# Mutation by mutation: a nanobody against a RelE/ParE family toxin

The target is a type II toxin-antitoxin system RelE/ParE family toxin from Pontibacter; the sequence shown may be one domain of it.

Target: MQLGQKEVIWSQKASDEYLATLSYVLEEWGDSAADKFETTIQMQIQRIAQNPQQFPVVSKSKNVRRCVATPHNSLFFRETETQIQILTCFDNRQNPDKLEL

Starting nanobody, numbered sequentially along the chain: QVQLVESGGGLVQAGGSLRLSCAASGYTFSIKTYGWFRQAPGKEREGVAAMNILVGATLYADSVKGRFTISRDKGKNTVYLQMDSLKPEDTATYYCAAIKYSISFDNFDHWGQGTQVTVSS

Predicted starting complex, target first:
């Protein structure tokens, strides 16, 4: 059991974004790439849960941190007293104006 | 082979709540997505909710967002559908389904036999 890990909860927005990205990877690059993408995201979720403070704060007022999870995707998350909340799974190549926290 | 068995269906008044369970057994190690589907008599089967059990991401039909919640008990290898604020339009046979990947409600490979939910007005 990992010391001090909080439950990880995905917002609906983050879930929709993740599934859209997984669909793109599967269609363009096939099952092996999709498996690697999912495994990479799972590993980054574990890093976030183990030590959320290792990731830089990108909004202090909203208590949001950013994990650059893959070269092309970032997880934006918030730590509360009881939870890690995944707020968006953002494609880093998108227009930054589309980022909503 | 994967076996899926639904339970928890029944008759409930509009506005009420019901929790469906799906017990999964057999060769489940490659399954990464579980889903709930429903089919009313004379209608096409439609997706209701799905969950990627590896990372926790979920998908919901617009008609149930905010009312239904998919969840999982990893210790019991059981997937749940919590149905709140039920409407007569939710009356259907509800099916549990599973697949390695799902990015939509299409192409699920494994299906349960279904459980009946009836919502009276």
């Amino acid at each position: 059991m990992q010391l001090g890990q909080k439950e990880v909860i995905w917002s609906q927005k983050a879930s929709d974004e993740y599934l859209a990205t997984l669909s793109y990877v599967l269609e363009e690059w096939g099952d092996s790439a999709a498996d690697k993408f999912e495994t990479t995201i799972q590993m980054q979720i574990q890093r976030i849960a183990q030590n959320p403070q290792q990731f830089p704060v990108v909004s202090k007022s909203k208590n949001v941190r950013r994990c650059v999870a893959t070269p092309h995707n970032s997880l934006f998350f918030r730590e509360t007293e009881t939870q890690i909340q995944i707020l968006t799974c953002f494609d880093n190549r998108q227009n930054p104006d589309k980022l909503e926290l | 082979q994967v076996q899926l068995v639904e339970s928890g269906g029944g008759l409930v008044q509009a506005g009420g709540s019901l929790r469906l369970s799906c017990a999964a057994s057999g060769y489940t190690f490659s399954i990464k997505t579980y889903g709930w589907f429903r089919q009313a008599p004379g209608k096409e089967r439609e997706g209701v909710a799905a969950m990627n059990i590896l990372v926790g991401a979920t998908l919901y039909a617009d008609s149930v967002k905010g009312r239904f919640t998919i969840s999982r008990d990893k210790g019991k290898n059981t997937v749940y559908l919590q149905m709140d604020s039920l409407k007569p339009e939710d009356t259907a046979t509800y099916y549990c389904a599973a697949i390695k990947y799902s990015i939509s409600f299409d192409n699920f490979d494994h299906w349960g036999q279904g459980t009946q939910v009836t919502v009276s007005s």

The structures here, and every effect on binding described, come from computer prediction and not from laboratory measurement.

## 1. K32R

Lys32 sits in CDR1 of the binder, where it forms salt bridges with the target's Asp35 and Glu38. The mutation replaces it with arginine, another positively charged residue.

Predicted affinity is higher, and K32R is carried forward in the new running best. Arg32 makes salt bridges with the same two acids, so the contacts alone do not explain the gain. They do show that arginine's positive charge suits this acidic part of the target.

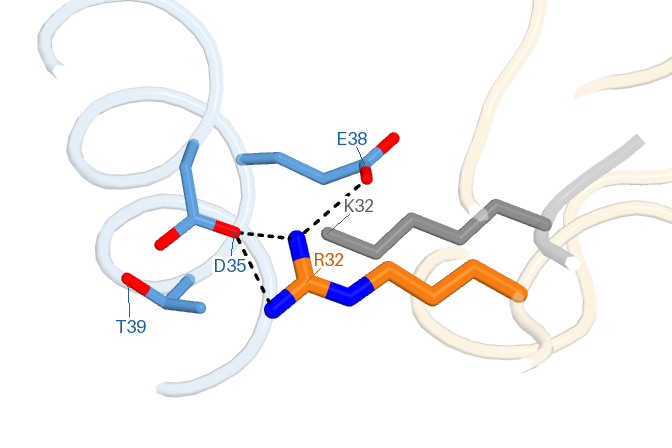
Close-up of K32R with target residues Asp35, Glu38 and Thr39, showing the old side chain in gray, the new one in orange and the target in blue. In every panel, a dashed line is a polar contact in that particular model; the text follows the consensus of the predictions, so the two can differ.

## 2. V55L

Val55, in CDR2, packs against the target's Trp10, Tyr18, Ile41 and Gln42, while its backbone hydrogen-bonds to Trp10. Leucine is also hydrophobic, but larger.

The variant comes out behind in the prediction, and the running best stands. Leu55 keeps all of valine's contacts, but the neighboring Ala57 no longer packs on the target's Tyr18. The extra bulk may fit this spot slightly less well.

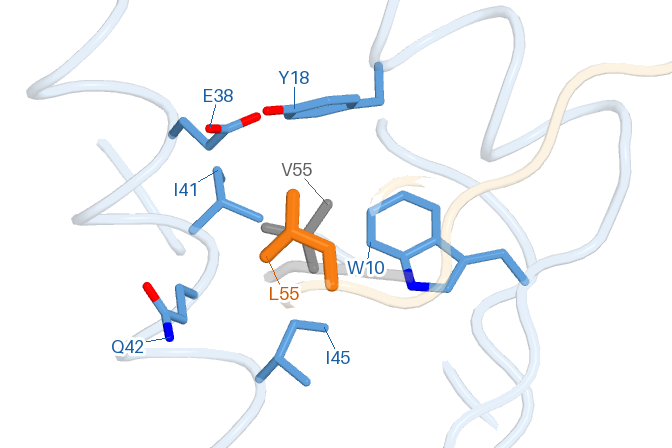
Close-up of V55L with target residues Trp10, Tyr18, Glu38, Ile41, Gln42 and Ile45.

## 3. G56Y/L59D

Both positions are in CDR2 and sit at the edge of the contact surface. Gly56 lightly touches the target's Trp10, and Leu59 lightly touches its Leu19. This variant puts a large aromatic residue at the first and a negative charge at the second.

Predicted affinity is much lower, so neither mutation is kept. The model no longer places the binder with confidence, leaving no reliable contacts to read. A charged aspartate is a poor match for the target's greasy Leu19, but the tyrosine could be equally to blame; the pair cannot be separated here.

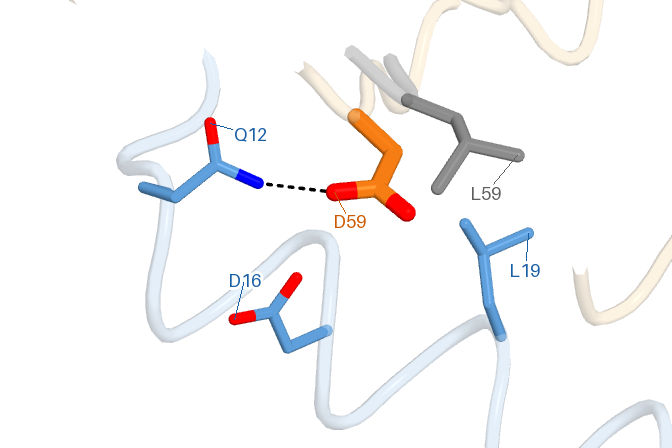
Close-up of L59D with target residues Gln12, Asp16 and Leu19.

## 4. G56Q

Here Gly56, with its light contact to the target's Trp10, becomes glutamine, which adds a polar side chain.

The prediction puts this variant behind the running best, which is unchanged. Gln56 makes only glancing contact with the target's Val8 and Trp10. Meanwhile, in CDR3, Lys100 moves its salt bridge from the target's Asp35 to Asp31, and Tyr101 gives up a hydrogen bond to Asp31 while packing on Leu22. The added side chain seems to bring little of its own to offset these changes.

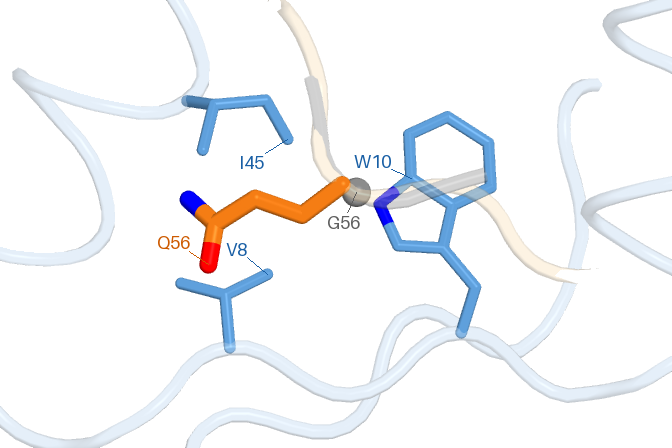
Close-up of G56Q with target residues Val8, Trp10 and Ile45.

## 5. G56K/Y101R

Gly56 still only grazes the target's Trp10. Tyr101, in CDR3, hydrogen-bonds to both the backbone and the side chain of the target's Asp31 and packs on Ala34. Both binder residues become positively charged.

Predicted affinity is essentially unchanged, and the running best stays as it was. Arg101 now forms salt bridges with the target's Asp31, Asp35 and Glu38 and packs on Leu22, Ala34 and Glu38, while Lys100 adds a salt bridge to Asp31. Lys56 has only slight contact with Val8 and Trp10. Arginine's charge suits the acidic cluster, yet the pair shows no net gain, and this variant cannot say why.

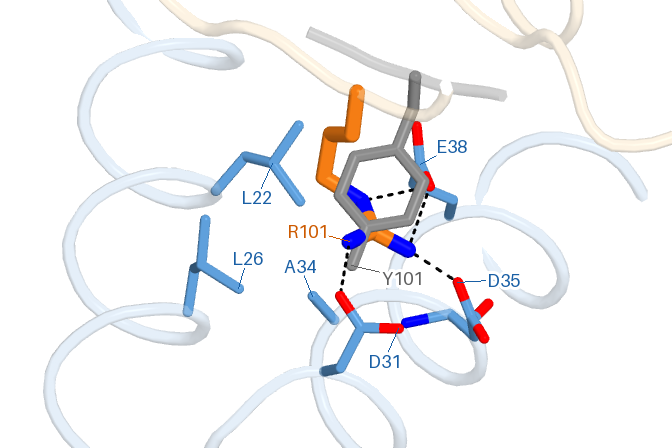
Close-up of Y101R with target residues Leu22, Leu26, Asp31, Ala34, Asp35 and Glu38.

## 6. T58N

Thr58, in CDR2, meets the target through its backbone, which hydrogen-bonds to Ser15. Asparagine swaps one polar side chain for another.

The variant is level with the running best in the prediction and is not adopted. Asn58 keeps the same backbone hydrogen bond. Since the side chain is not part of that bond, a modest polar swap would be expected to matter little.

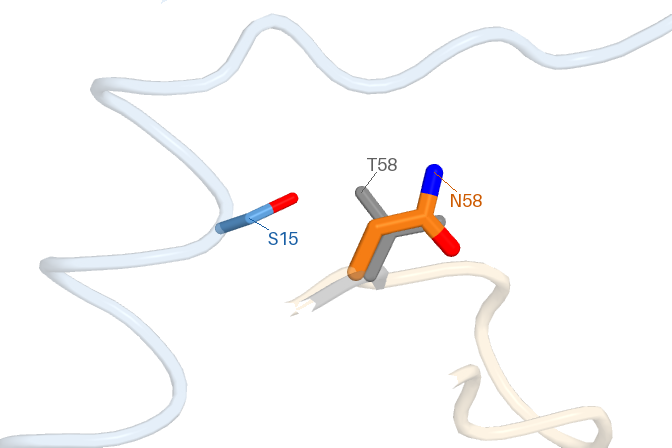
Close-up of T58N with target residue Ser15.

## 7. R32Y/L59Q

Arg32 forms salt bridges with the target's Asp35 and Glu38, and Leu59 lightly touches Leu19. The mutations turn the first into an uncharged aromatic residue and the second into a polar one.

Predicted affinity is lower, and both are dropped. Neither new side chain settles against the target, and the whole binder shifts. Asn52 trades its hydrogen bond to the target's Glu38 for packing on Leu19; Leu54 leaves Glu38 for Tyr18; Val55 packs on Ser15 but loses its backbone hydrogen bond to Trp10. Tyrosine cannot replace arginine's salt bridges, which probably contributes, though L59Q may also play a part.

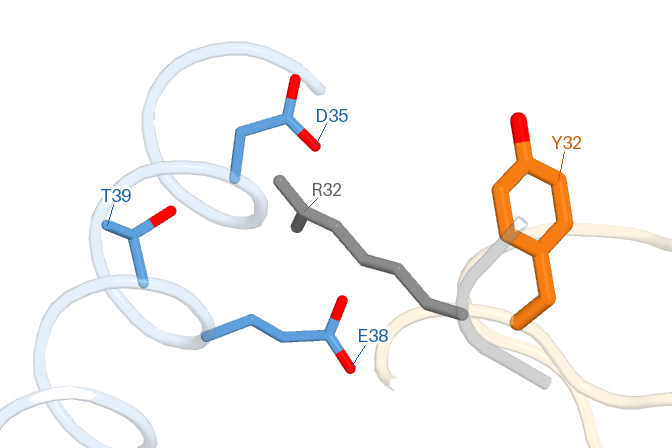
Close-up of R32Y with target residues Asp35, Glu38 and Thr39.

## 8. L59V

This time Leu59, at the margin beside the target's Leu19, becomes valine: still hydrophobic, but smaller.

In the prediction there is no real difference, so the running best is retained. Val59 lightly touches the target's Gln12, Asp16 and Leu19. Elsewhere, Tyr101 swaps its hydrogen bond to Asp31 for one to Asp35 and gains packing on Leu22, while Ala57 loses Tyr18. A conservative change at a lightly used position is plausibly well tolerated.

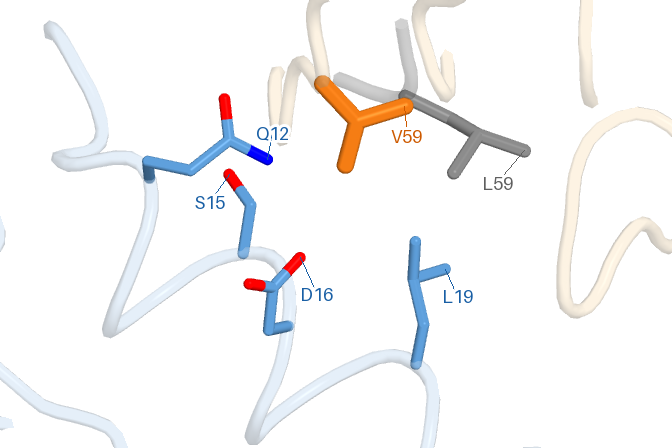
Close-up of L59V with target residues Gln12, Ser15, Asp16 and Leu19.

## 9. A57G/L59Q

Ala57, in CDR2, packs on the target's Trp10, Ser15 and Tyr18; Leu59 brushes Leu19. Glycine removes the side chain at 57, and glutamine makes 59 polar.

The variant falls far behind in the prediction, and neither mutation is carried forward. The binder has no dependable placement. Losing alanine's small hydrophobic side chain next to Trp10 and Tyr18 may hurt, but L59Q is present too, so the blame cannot be assigned.

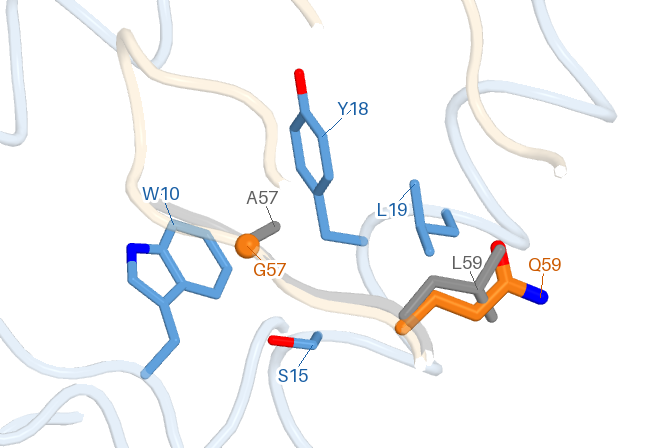
Close-up of A57G/L59Q, laid onto the earlier design's pose, with target residues Trp10, Ser15, Tyr18 and Leu19.

## 10. R32S/K100R

Arg32 pairs with the target's Asp35 and Glu38, and Lys100, in CDR3, forms a salt bridge with Asp35. Serine removes the charge at 32; arginine preserves it at 100.

Predicted affinity is lower, leaving the running best in place. Ser32 manages a hydrogen bond to the target's Glu38, and Arg100 keeps the salt bridge to Asp35. Tyr101 gains packing on Asp35, while Leu54 loses its packing on Glu38. The missing charge at 32 is a likely factor, although the two mutations were not tested apart.

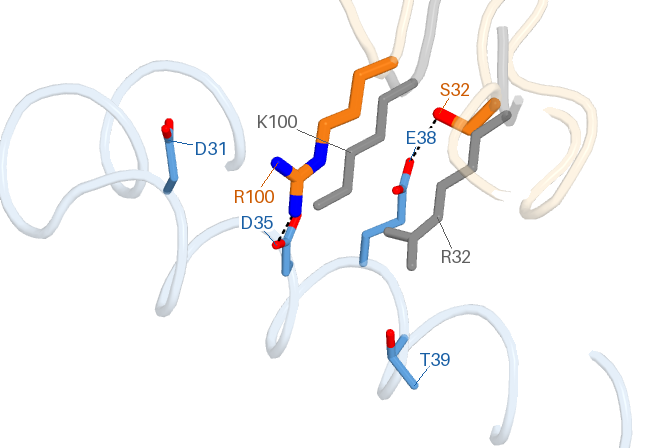
Close-up of R32S/K100R with target residues Asp31, Asp35, Glu38 and Thr39.

## 11. R32Y

Now the tyrosine at position 32 appears alone, replacing the arginine that bridges to the target's Asp35 and Glu38.

Predicted affinity is far lower, and the mutation is rejected. No trustworthy pose emerges, so the new contacts cannot be described. The result fits the idea that this position needs a positive charge to answer the target's acids: an aromatic ring has none to offer.

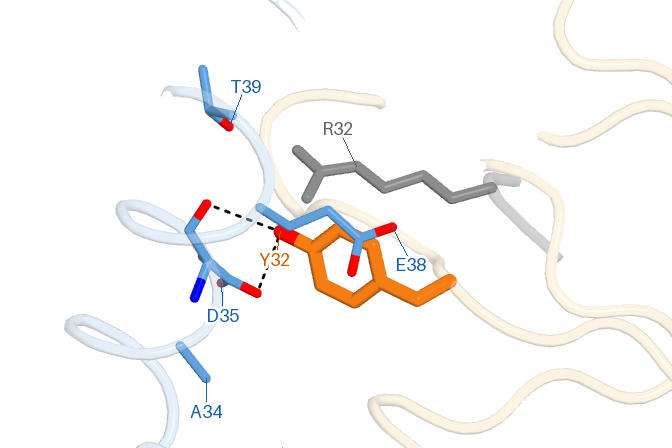
Close-up of R32Y with target residues Ala34, Asp35, Glu38 and Thr39.

## 12. G56F

Gly56, lightly touching the target's Trp10, becomes phenylalanine, a large and purely hydrophobic aromatic residue.

This variant comes out behind in the prediction, so glycine stays. Phe56 still has only marginal contact with Trp10. Tyr101 exchanges its hydrogen bond to the target's Asp31 for one to Asp35 and gains packing on Leu22 and Glu38. The large side chain apparently finds no firm surface to cover.

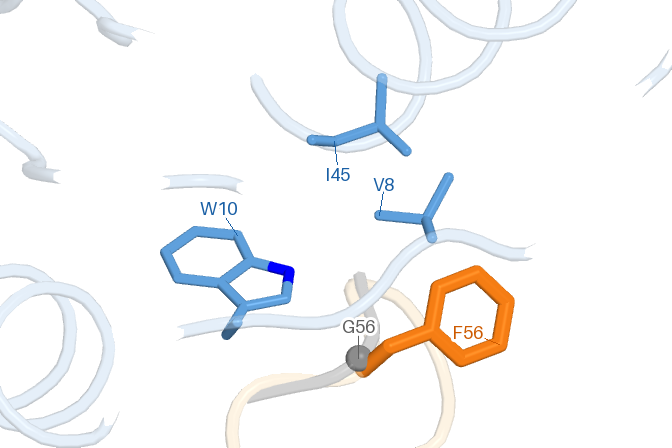
Close-up of G56F with target residues Val8, Trp10 and Ile45.

## 13. Y101R

Tyr101 hydrogen-bonds to the backbone and side chain of the target's Asp31 and packs on Ala34. Here it becomes arginine, with position 56 left as glycine.

The variant comes out ahead in the prediction, and Y101R joins K32R in the running best. Arg101 forms salt bridges with the target's Asp31, Asp35 and Glu38 and packs on Leu22 and Glu38. Its positive charge probably suits this acidic cluster better than neutral tyrosine did. Since the same mutation paired with G56K brought no gain, the lysine may have offset the benefit.

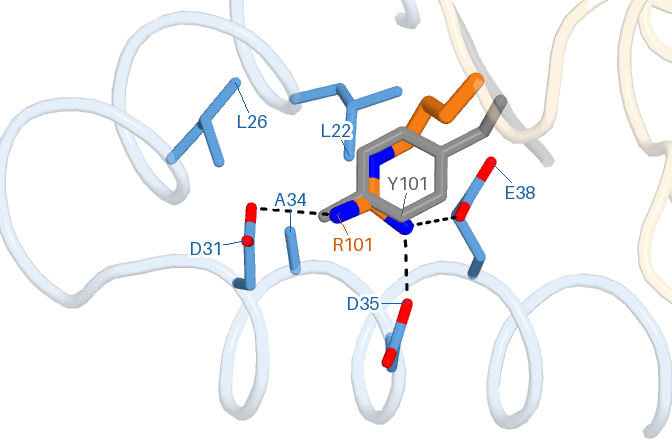
Close-up of Y101R with target residues Leu22, Leu26, Asp31, Ala34, Asp35 and Glu38.

## 14. G56L

Gly56 is replaced again, now by leucine, an aliphatic residue beside the target's Trp10.

Predicted affinity is lower, and the running best does not change. Leu56 makes slight contact with the target's Val8 and Trp10, nothing more substantial. As with the other side chains tried alone here, added bulk seems to earn too little contact to be worthwhile.

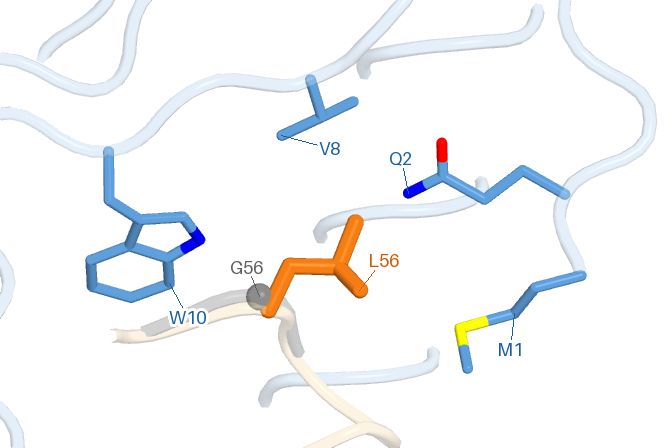
Close-up of G56L with target residues Met1, Gln2, Val8 and Trp10.

## 15. N52Y/L54I

Asn52 and Leu54 are both in CDR2. The first hydrogen-bonds to the target's Glu38, and the second packs on Gln42. Tyrosine is much larger than asparagine; isoleucine is leucine's size but branches differently.

The prediction places this variant behind, and both mutations are discarded. Tyr52 hydrogen-bonds to the target's Tyr18 and Glu38 and packs on Tyr18, Leu19 and Leu22, while Ile54 packs on Tyr18 and Gln42. But the binder shifts: Arg32 loses its salt bridge to Asp35, gaining a hydrogen bond to Gln42, and Val55 moves its backbone hydrogen bond from Trp10 to Ser15, packing there but no longer on Ile41. The new contacts may cost more than they bring; which mutation drives the shift is unknown.

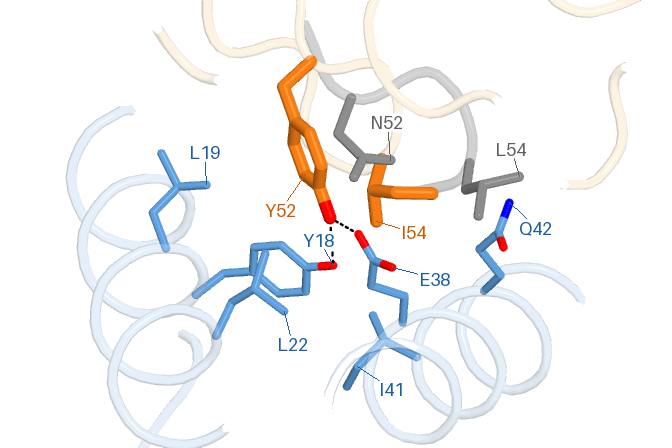
Close-up of N52Y/L54I with target residues Tyr18, Leu19, Leu22, Glu38, Ile41 and Gln42.

## 16. V55A/K100L

Val55 packs on the target's Trp10, Tyr18, Ile41 and Gln42 and hydrogen-bonds to Trp10 through its backbone; Lys100 forms a salt bridge with Asp35. Alanine shrinks the first side chain, and leucine removes the charge from the second.

Predicted affinity is much lower, so the running best holds. The pose is too uncertain to interpret. Less hydrophobic surface at 55 and a lost charge at 100 could each do harm, and the pair leaves their shares unresolved.

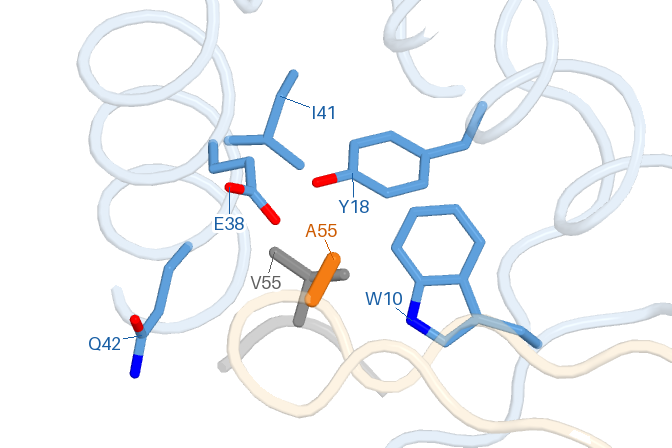
Close-up of V55A with target residues Trp10, Tyr18, Glu38, Ile41 and Gln42.

## 17. L54R/I103T

Leu54 packs on the target's Gln42. Ile103, in CDR3, packs on Leu19, Leu22 and Ser23. The variant places a charged residue at 54 and a smaller, more polar one at 103.

The two designs are about even in the prediction, and the running best is kept. Arg54 both hydrogen-bonds to and packs on the target's Gln42, while Thr103 packs on the same residues as isoleucine did. With the main contacts preserved, a neutral result is unsurprising, though opposing effects could also cancel.

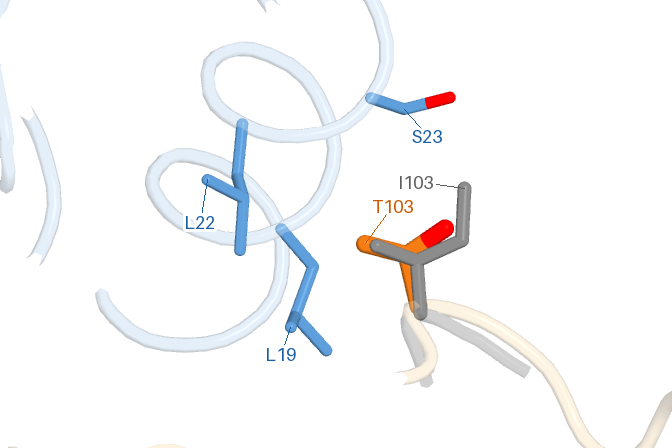
Close-up of I103T with target residues Leu19, Leu22 and Ser23.

## 18. N52S/I103T

Asn52 hydrogen-bonds to the target's Glu38, and Ile103 packs on Leu19, Leu22 and Ser23. Serine shortens the side chain at 52, and threonine again replaces isoleucine at 103.

Predicted affinity is higher, and both mutations enter the running best. Ser52 only skims the target's Tyr18 and Glu38, while Thr103 retains isoleucine's packing. Arg101 gains a hydrogen bond to the backbone of Asp31 and packing on Ala34, which may help make up for asparagine's lost hydrogen bond. The gain belongs to the pair, as neither mutation was tested alone.

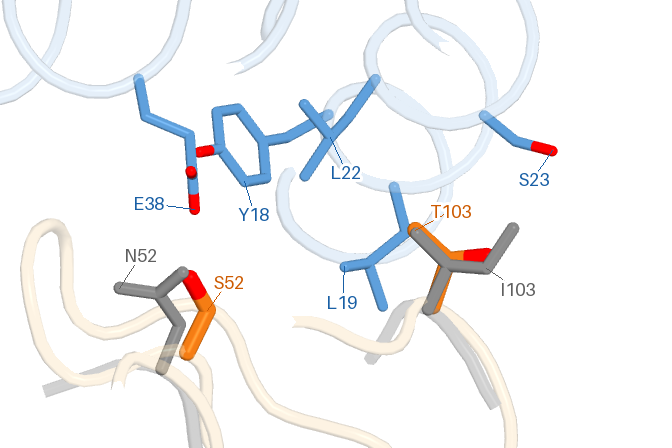
Close-up of N52S/I103T with target residues Tyr18, Leu19, Leu22, Ser23 and Glu38.

## The overall best design

The best design overall carries K32R, N52S, Y101R and I103T. Its predicted affinity is far higher than that of the starting nanobody, and its modelled interface is confident.

Final design: QVQLVESGGGLVQAGGSLRLSCAASGYTFSIRTYGWFRQAPGKEREGVAAMSILVGATLYADSVKGRFTISRDKGKNTVYLQMDSLKPEDTATYYCAAIKRSTSFDNFDHWGQGTQVTVSS

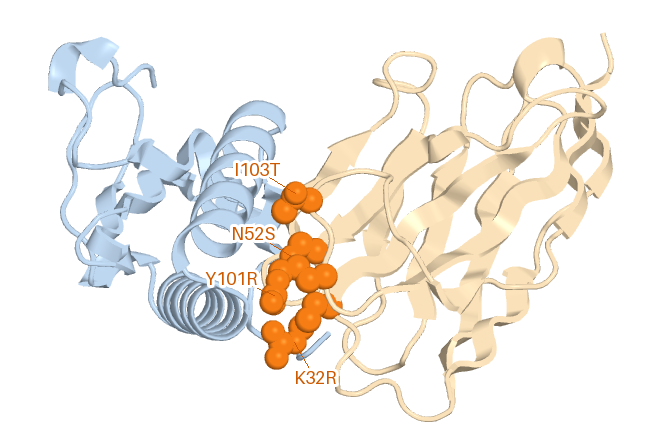
The whole final complex, with the target in pale blue, the binder in pale orange and the side chains that differ from the start as orange spheres.

## What this target wants from a binder

The predictions favor positive charge facing the target's acidic cluster of Asp31, Asp35 and Glu38. Arginine is the best choice tried at 32, where tyrosine alone does great harm, and at 101, where it outperforms tyrosine. Position 100 also appears to want a positive charge, though its substitutions were tested only in pairs.

Beside this cluster, CDR2 supplies a compact hydrophobic contact. Valine at 55 is favored over leucine; alanine appeared only in a failing pair. Ala57 packs on the target's Trp10, Ser15 and Tyr18, and keeping it looks prudent, though its replacement by glycine was never isolated. Position 58 contributes through its backbone and accepts asparagine.

Position 56 is best left as glycine: glutamine, phenylalanine and leucine each lower predicted affinity on their own. Position 59 tolerates valine, while aspartate and glutamine appear only in losing pairs and remain unproven risks.

At 52 and 103, small polar residues work well together, but their separate contributions are unknown. Position 54 packs on the target's Gln42 as leucine; arginine there was neutral alongside I103T. Overall, the predictions advise matching the acids with arginine, keeping the CDR2 contact small and snug, and avoiding bulk where the target offers little to hold.